User: A histidine that normally holds the heme iron sits in the site this minibinder covers, on a biliverdin-producing heme oxygenase from Actinomycetes.

The target is: MSQSPTDLETVPLSTALREHTADAHARAEESPFMADLLAGRLGTEALVALLAQSLPIYAALEDACGVHAGDPVLAPLLDPRLERTPALRADLAAQAAAGCRFDTVLPAAEAYAAELATLGPAGLLAHHYVRYLGDLSGGQIIARLTQRHYGTDPAVLTFYAFDIEKPKTYKDRYRTTLDTLPLTAAQRAETLAAAARGFELNRWLFDELHQRFHP

The starting binder is: MSKELSPEDEKIIEKLLKAYKENNDESLDYLEKVGISAATFIELLHYYSEDELYEELKKVKRKLS

In silico complex, binder last:
Amino acid sequence: MSQSPTDLETVPLSTALREHTADAHARAEESPFMADLLAGRLGTEALVALLAQSLPIYAALEDACGVHAGDPVLAPLLDPRLERTPALRADLAAQAAAGCRFDTVLPAAEAYAAELATLGPAGLLAHHYVRYLGDLSGGQIIARLTQRHYGTDPAVLTFYAFDIEKPKTYKDRYRTTLDTLPLTAAQRAETLAAAARGFELNRWLFDELHQRFHP
Amino acid sequence: MSKELSPEDEKIIEKLLKAYKENNDESLDYLEKVGISAATFIELLHYYSEDELYEELKKVKRKLS
């Protein structure tokens, strides 16, 4: 059943996501943890702590997406090449073997993972966008900066490496796919709200990491 | 009164994007030289296609000036 036209229905979803999340994304940027990490003011333990928090979040996201893999709102974006859980497990195991581990899952990461487990396809779409398009966008920059600042071996930081030949082209197709998904008006509103929530959850995680790691 | 970007800043942004497109590590050096944080650049990459990045980077630099 079609809905009455709204401002949300007259713009492409990729544009609506950008516009709806801009404030939450900027507030996440105000958390100093990532700024300190990328500027070389922290150390390998801080990077390992971030990866350790990321593991339960991606595991929850990937498990939930698997449950809903047949849904036409989510299925067009699902791609095994994007999944990060195996890379995160391998990276953390390699760091632990080299003597660097962080064994605590912080409350923000537990809450994020728990929330993902409750979501339907429209909410999962939002978090897929926040996590994977973000990783494809910034991952190589983060990997290069941590190598430059902390000497991190790229062979044991595979979380940011995707088996995707042309990531910039892939991202363009991802955004085009977003614009064609068969969302109801209610699902579209749910996706937009959940995406802003996803950036807020990342900010809270970064704030908890900052409490543990600061120059 | 806001000011237009200097030709030097526009050239640095062009070099940043060329290096980025080529997966050249010098993109990080140009990013530092133009004074835009890595976090801000990563945010723009999330939202904008490569065709849009030049204008968006100029907007960010104008706000910093």
């Amino acid at each position: 059943m079609s809905q009455s036209p709204t401002d949300l229905e007259t713009v492409p979803l990729s544009t609506a996501l950008r516009e709806h999340t801009a404030d939450a994304h900027a507030r996440a940027e105000e958390s100093p943890f990532m700024a300190d990490l990328l500027a070389g003011r922290l150390g390998t333990e801080a990077l390992v702590a971030l990866l350790a928090q990321s593991l339960p979040i991606y595991a929850a996201l990937e498990d939930a997406c698997g449950v809903h893999a047949g849904d036409p709102v989510l299925a067009p974006l699902l791609d095994p090449r994007l999944e990060r859980t195996p890379a995160l497990r391998a990276d953390l195991a390699a760091q632990a073997a080299a003597g660097c581990r962080f064994d605590t899952v912080l409350p923000a990461a537990e809450a994020y993972a728990a929330e993902l487990a409750t979501l339907g396809p429209a909410g999962l779409l939002a978090h897929h966008y926040v996590r994977y398009l973000g990783d494809l966008s910034g991952g190589q920059i983060i990997a290069r900066l941590t190598q430059r600042h902390y000497g991190t071996d790229p062979a044991v930081l595979t979380f940011y490496a995707f088996d995707i030949e042309k990531p910039k082209t892939y991202k363009d197709r991802y955004r085009t796919t977003l614009d064609t998904l068969p969302l109801t008006a209610a699902q579209r509103a749910e996706t937009l709200a959940a995406a802003a929530r996803g950036f807020e959850l990342n900010r809270w995680l970064f704030d908890e990491l900052h409490q543990r790691f600061h120059p | 009164m806001s000011k237009e970007l200097s030709p030097e800043d526009e050239k640095i942004i062009e070099k940043l994007l060329k290096a980025y497109k080529e997966n050249n590590d010098e993109s990080l050096d140009y990013l530092e030289k133009v004074g835009i944080s890595a976090a801000t650049f990563i945010e723009l990459l999330h939202y904008y296609s490569e065709d849009e990045l030049y204008e968006e980077l100029k907007k960010v630099k104008r706000k910093l000036s």

How does it sit?

Reply: All structures and binding outcomes here come from computation, not experiment. The binder's third helix lies between target His25 and the target helix bearing Gly134 to Ile142, while its second helix meets target Arg144, Leu145 and Arg148. Each mutant alters the binder and is compared with the incumbent, the best design so far.

User: What does p.Ile42Phe/p.Tyr47Arg do?

Reply: It ranks lower. Phe42 keeps the isoleucine's contacts and adds target Leu38, but Arg47 gives up the tyrosine's hydrogen bonds to target Thr21 and His25, bonding to the target's Arg18 backbone instead. Either mutation could be responsible.

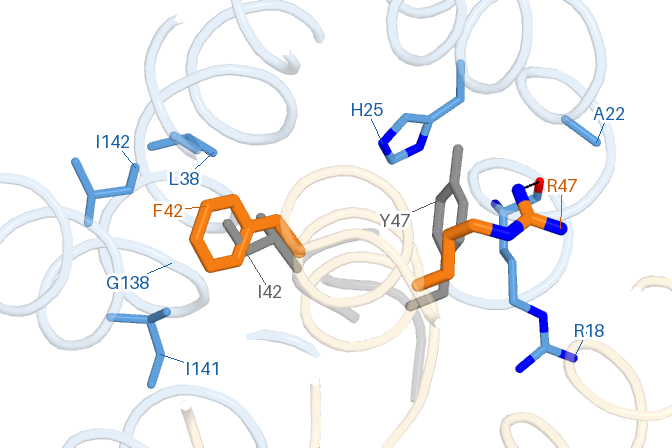
Binder p.Ile42Phe/p.Tyr47Arg near target Arg18, His25, Leu38 and Ile141, with old side chains gray, new ones orange and target residues blue. Throughout, dashed lines are the polar contacts of just the one model drawn; a bond that most other predictions lack is treated as absent in the text.

User: And p.Leu28Trp?

Reply: The modelled interface deteriorates. Leucine rests against target Ile141, Arg144, Leu145 and Arg148; tryptophan loses Leu145 and Arg148. The rigid ring probably fits this patch less well.

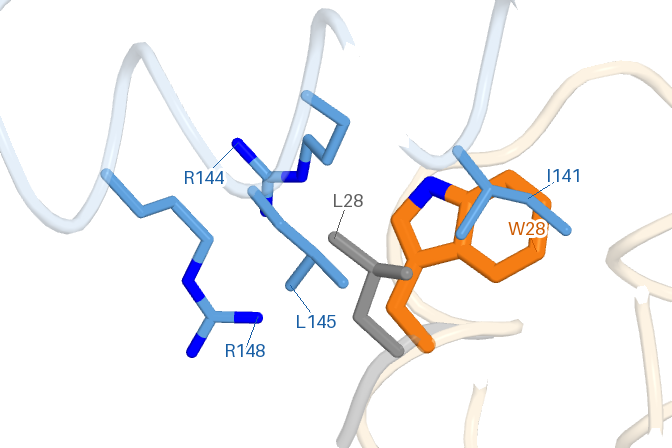
Binder p.Leu28Trp beside target Ile141, Arg144, Leu145 and Arg148.

User: What about p.Glu50Asp?

Reply: It is predicted to be harmless, with no real gain, so the incumbent stays. Both acids lie against target Lys168, suggesting that length matters little here.

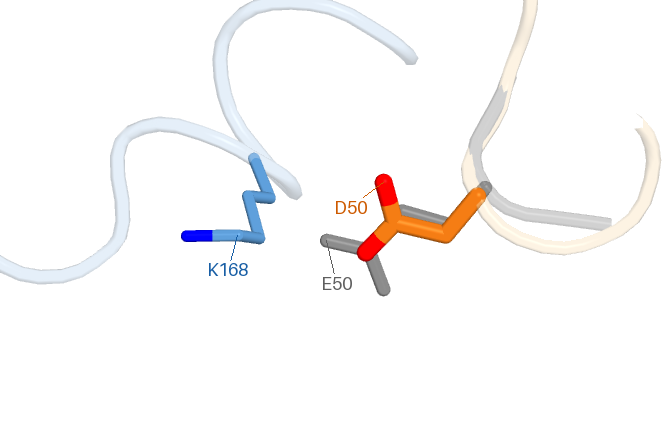
Binder p.Glu50Asp beside target Lys168.

User: How does p.Ile42Glu/p.His46Arg fare?

Reply: It ranks far lower. Binder His46 nestles among target His25, Tyr129, Val130, Leu133 and Gly134. Arginine leaves most of that pocket, gaining a salt bridge to target Asp135 but approaching the like-charged Arg131. Glu42 loses target Ile141 and puts a charge on a nonpolar surface. Both mutations plausibly contribute.

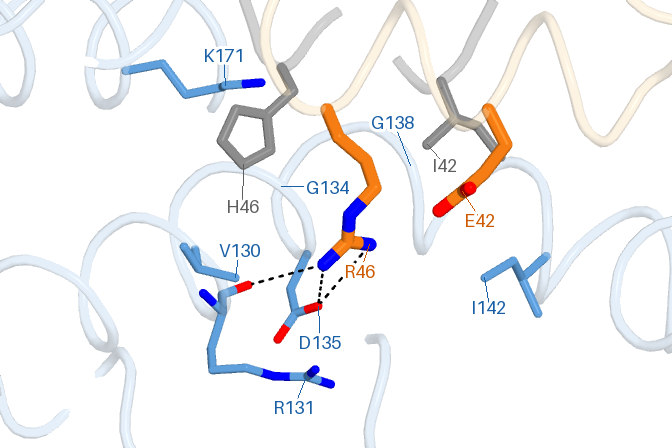
Binder p.Ile42Glu/p.His46Arg near target Arg131, Gly134, Asp135 and Ile142.

User: And p.Leu28Gln/p.His46Val?

Reply: This pair is predicted to be very harmful. Val46 retains only a backbone hydrogen bond to target Arg175, and Gln28 touches only target Leu145. Valine is probably too short for the histidine's pocket, though packing thins at both positions.

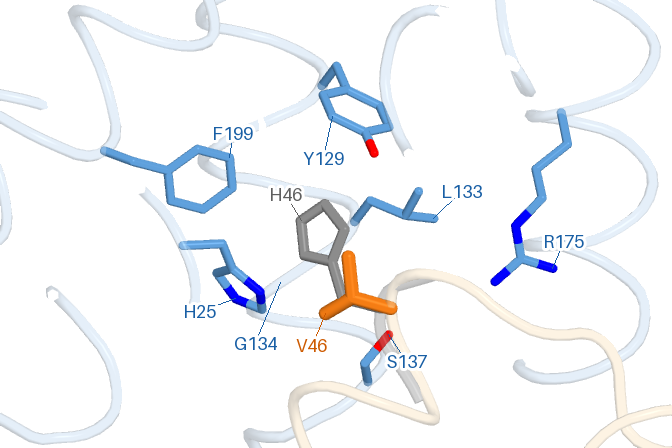
Binder p.His46Val amid target His25, Tyr129, Leu133, Gly134 and Arg175.

User: What happens with p.Tyr20Met/p.Leu28Ala?

Reply: The mutant ranks lower. Met20 trades target Lys168 for Gln140 and Ile141, while Ala28 only grazes the patch that leucine covered. Lost packing is a plausible cause, but the mutations cannot be separated.

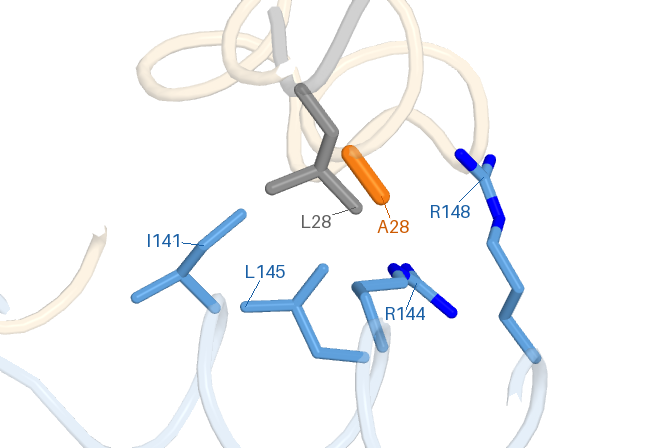
Binder p.Leu28Ala facing target Ile141, Arg144, Leu145 and Arg148.

User: And p.Leu28Glu/p.Glu43Ala?

Reply: Its rank is essentially unchanged, and it is not kept. Glu28 still touches target Ile141 and Leu145 and forms a salt bridge with Arg144, as binder Asp25 loses its own. Ala43 stays against target His25 and removes an acid from beside target Glu29. Gains and losses may cancel.

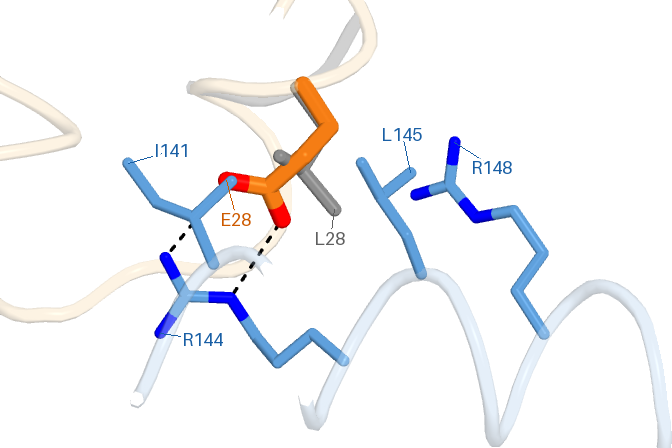
Binder p.Leu28Glu near target Ile141, Arg144, Leu145 and Arg148.

User: What does p.Glu43Val do?

Reply: The modelled interface improves, and this mutant becomes the incumbent. Glutamate sat close to the like-charged target Glu29; valine packs against that residue as well as target His25 and Ala26. Replacing repulsion with a compact nonpolar contact probably explains the gain.

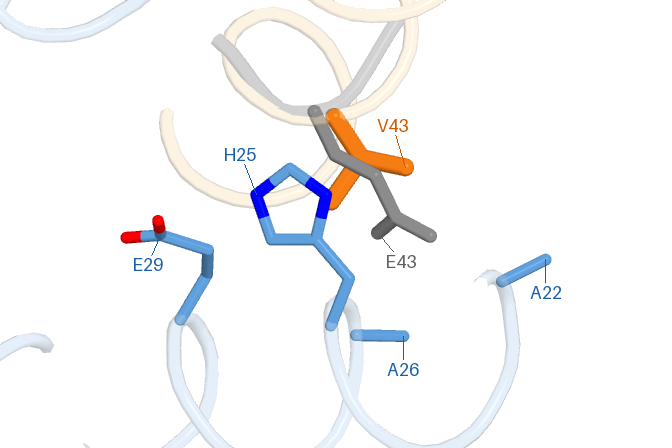
Binder p.Glu43Val against target His25, Ala26 and Glu29.

User: How about p.Ala39Gly?

Reply: It is predicted to be harmless, but is not adopted. Alanine touches target Glu29 and Glu30, whereas glycine just brushes Glu29, so that methyl group seems to contribute little.

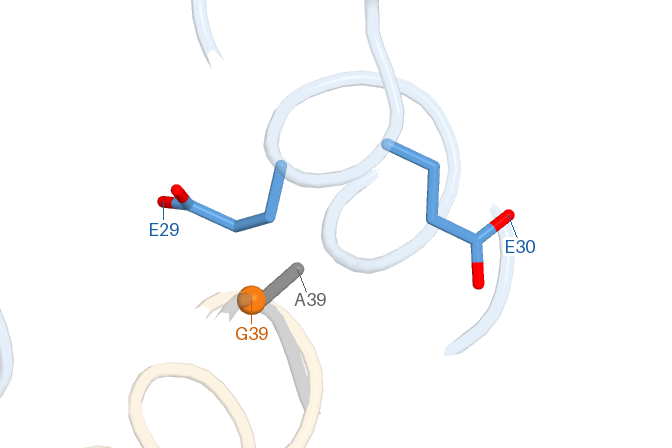
Binder p.Ala39Gly beside target Glu29 and Glu30.

User: And p.Asn24His/p.Tyr48Lys?

Reply: The modelled interface deteriorates sharply. Binder position 24 hardly reaches target Arg144 with either side chain. Tyr48 lay against target Arg18, and lysine replaces that packing with a nearby positive charge. Repulsion is the likelier cause, though it is not isolated.

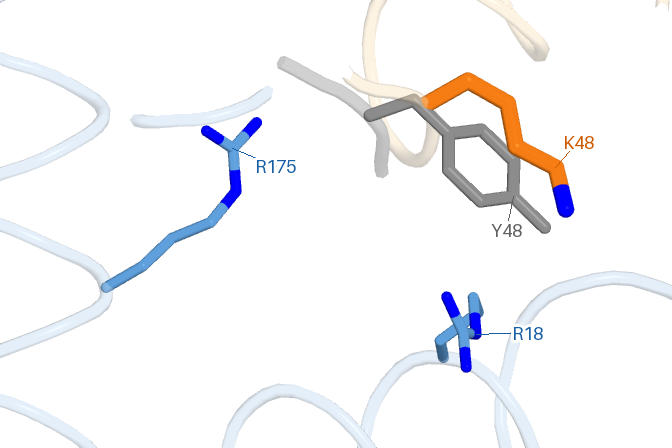
Binder p.Tyr48Lys near target Arg18 and Arg175.

User: What comes of p.Asn23Gln/p.Asp25Tyr?

Reply: It is predicted to be harmful. In the incumbent, binder Asp25 forms salt bridges with target Arg144 and Arg148; tyrosine merely leans on Arg144. Gln23 hydrogen-bonds to target Arg144 but loses Lys168. Giving up these polar pairings may account for the drop.

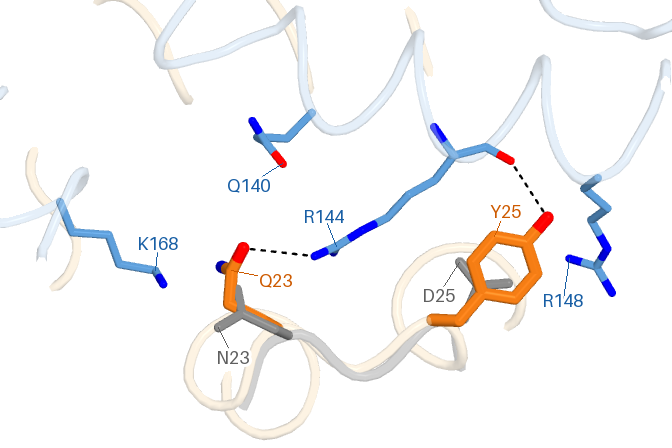
Binder p.Asn23Gln/p.Asp25Tyr near target Arg144, Arg148 and Lys168.

User: And p.Lys21Tyr/p.Ile42Met?

Reply: It ranks higher and takes over as the incumbent. Binder Lys21 scarcely met target Lys168, while tyrosine packs against it, as binder Tyr20 loses that contact. Met42 keeps target Glu29, Gly138 and Ile141 and adds Ile142. Removing a positive charge and fitting a flexible nonpolar chain could both help.

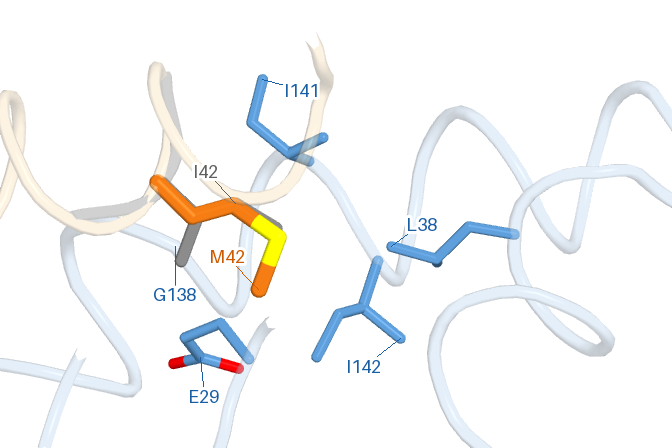
Binder p.Ile42Met among target Glu29, Gly138, Ile141 and Ile142.

User: What about p.Leu45His?

Reply: This mutant ranks lower. Histidine adds a hydrogen bond to target Lys171, but loses leucine's packing on Ile141 and its backbone bond to Ser137. A polar ring may suit this tight spot poorly.

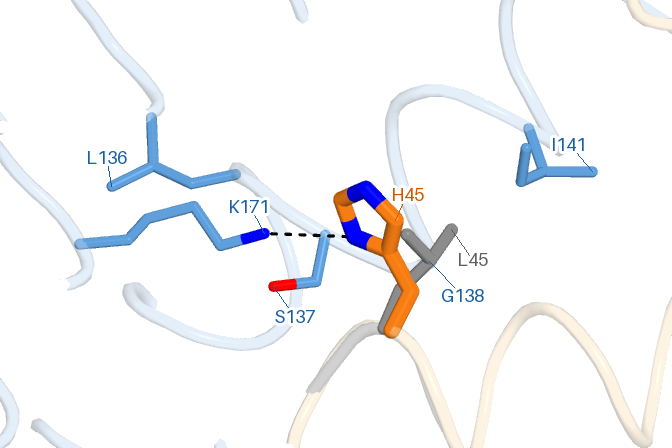
Binder p.Leu45His near target Ser137, Ile141 and Lys171.

User: And p.Leu28Val/p.Leu45Ala?

Reply: The pair is predicted to be harmless, leaving the incumbent in place. Val28 keeps target Arg144 and Leu145, swapping Arg148 for Ile141. Ala45 sheds leucine's packing but preserves the backbone bonds to target Ser137, Lys171 and Arg175, which may matter more than bulk.

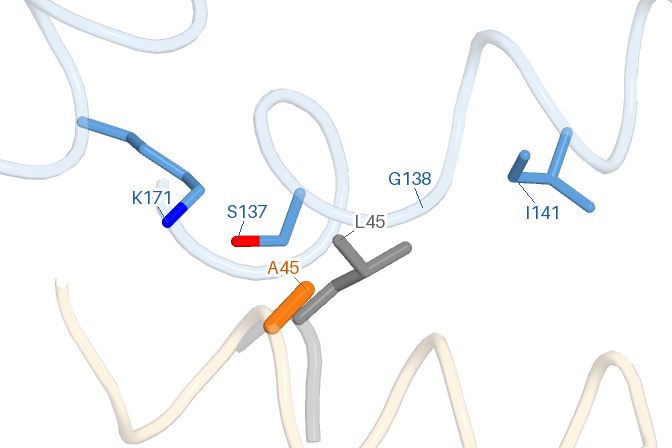
Binder p.Leu45Ala near target Ser137, Ile141 and Lys171.

User: What does p.Tyr47Arg do alone?

Reply: The modelled interface deteriorates. Arginine still touches target Arg18 and Ala22, but loses the packing on His25 and the hydrogen bonds to Thr21 and His25. With no accompanying mutation, this suggests the phenol ring is the better fit.

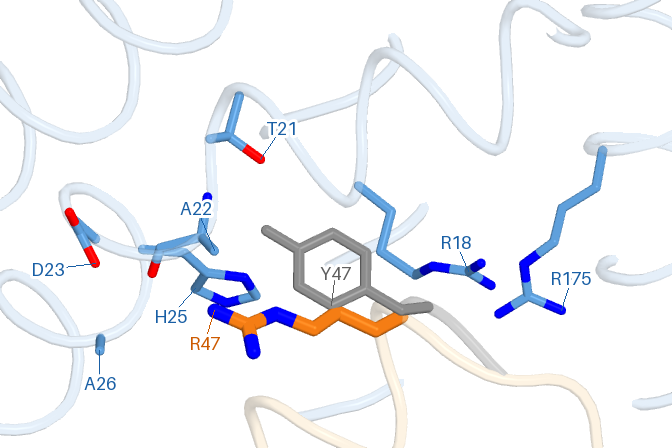
Binder p.Tyr47Arg near target Arg18, Thr21, Ala22 and His25.

User: And p.Tyr20Leu/p.Tyr47Trp?

Reply: It ranks lower. Trp47 keeps a hydrogen bond to target His25, but loses the packing there and the bond to Thr21. Leu20 loses the tyrosine's packing on target Ile141 and Arg144. Either loss could explain the result.

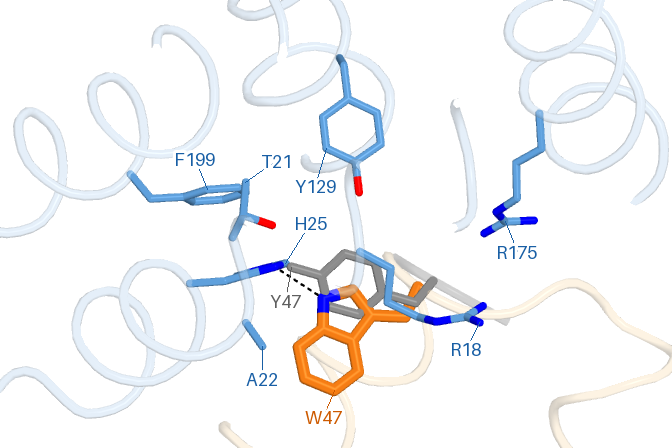
Binder p.Tyr47Trp near target Arg18, Thr21, Ala22 and His25.

User: Which design is best overall?

Reply: The one carrying p.Lys21Tyr/p.Ile42Met/p.Glu43Val. It ranks far higher than the start, and its interface is predicted with confidence.

Its sequence is: MSKELSPEDEKIIEKLLKAYYENNDESLDYLEKVGISAATFMVLLHYYSEDELYEELKKVKRKLS

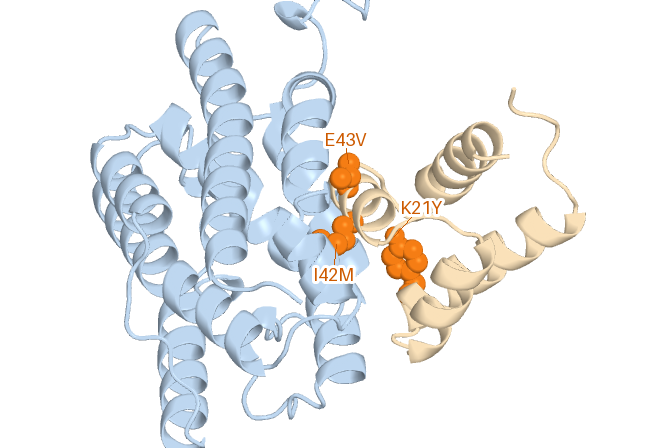
The final complex, with the target pale blue, the binder pale orange and side chains that differ from the start as orange spheres.

User: What does this target want from a binder?

Reply: The predictions favor an interface centered on the binder's third helix: His46 in the pocket by target Tyr129 to Gly134, Tyr47 bonding to target Thr21 and His25, and Tyr48 against target Arg18 just beyond the helix. The evidence for His46 and Tyr48 comes only from paired mutations. Binder position 43 suits a compact nonpolar residue beside target Glu29. Position 45 contributes backbone hydrogen bonds and accepts leucine or, in one pairing, alanine.

Met42 over target Ile141 and Ile142 and Tyr21 against target Lys168 are favored together. On the second helix, the predictions support a medium-sized side chain at 28 and an acid at 25 near the target's arginines. Binder positions 39 and 50 tolerate trimming.

They disfavor tryptophan at 28, histidine at 45 and arginine at 47. They also argue against an acid beside target Glu29 and, less directly, against lysine beside target Arg18 or anything that vacates the pocket holding binder His46.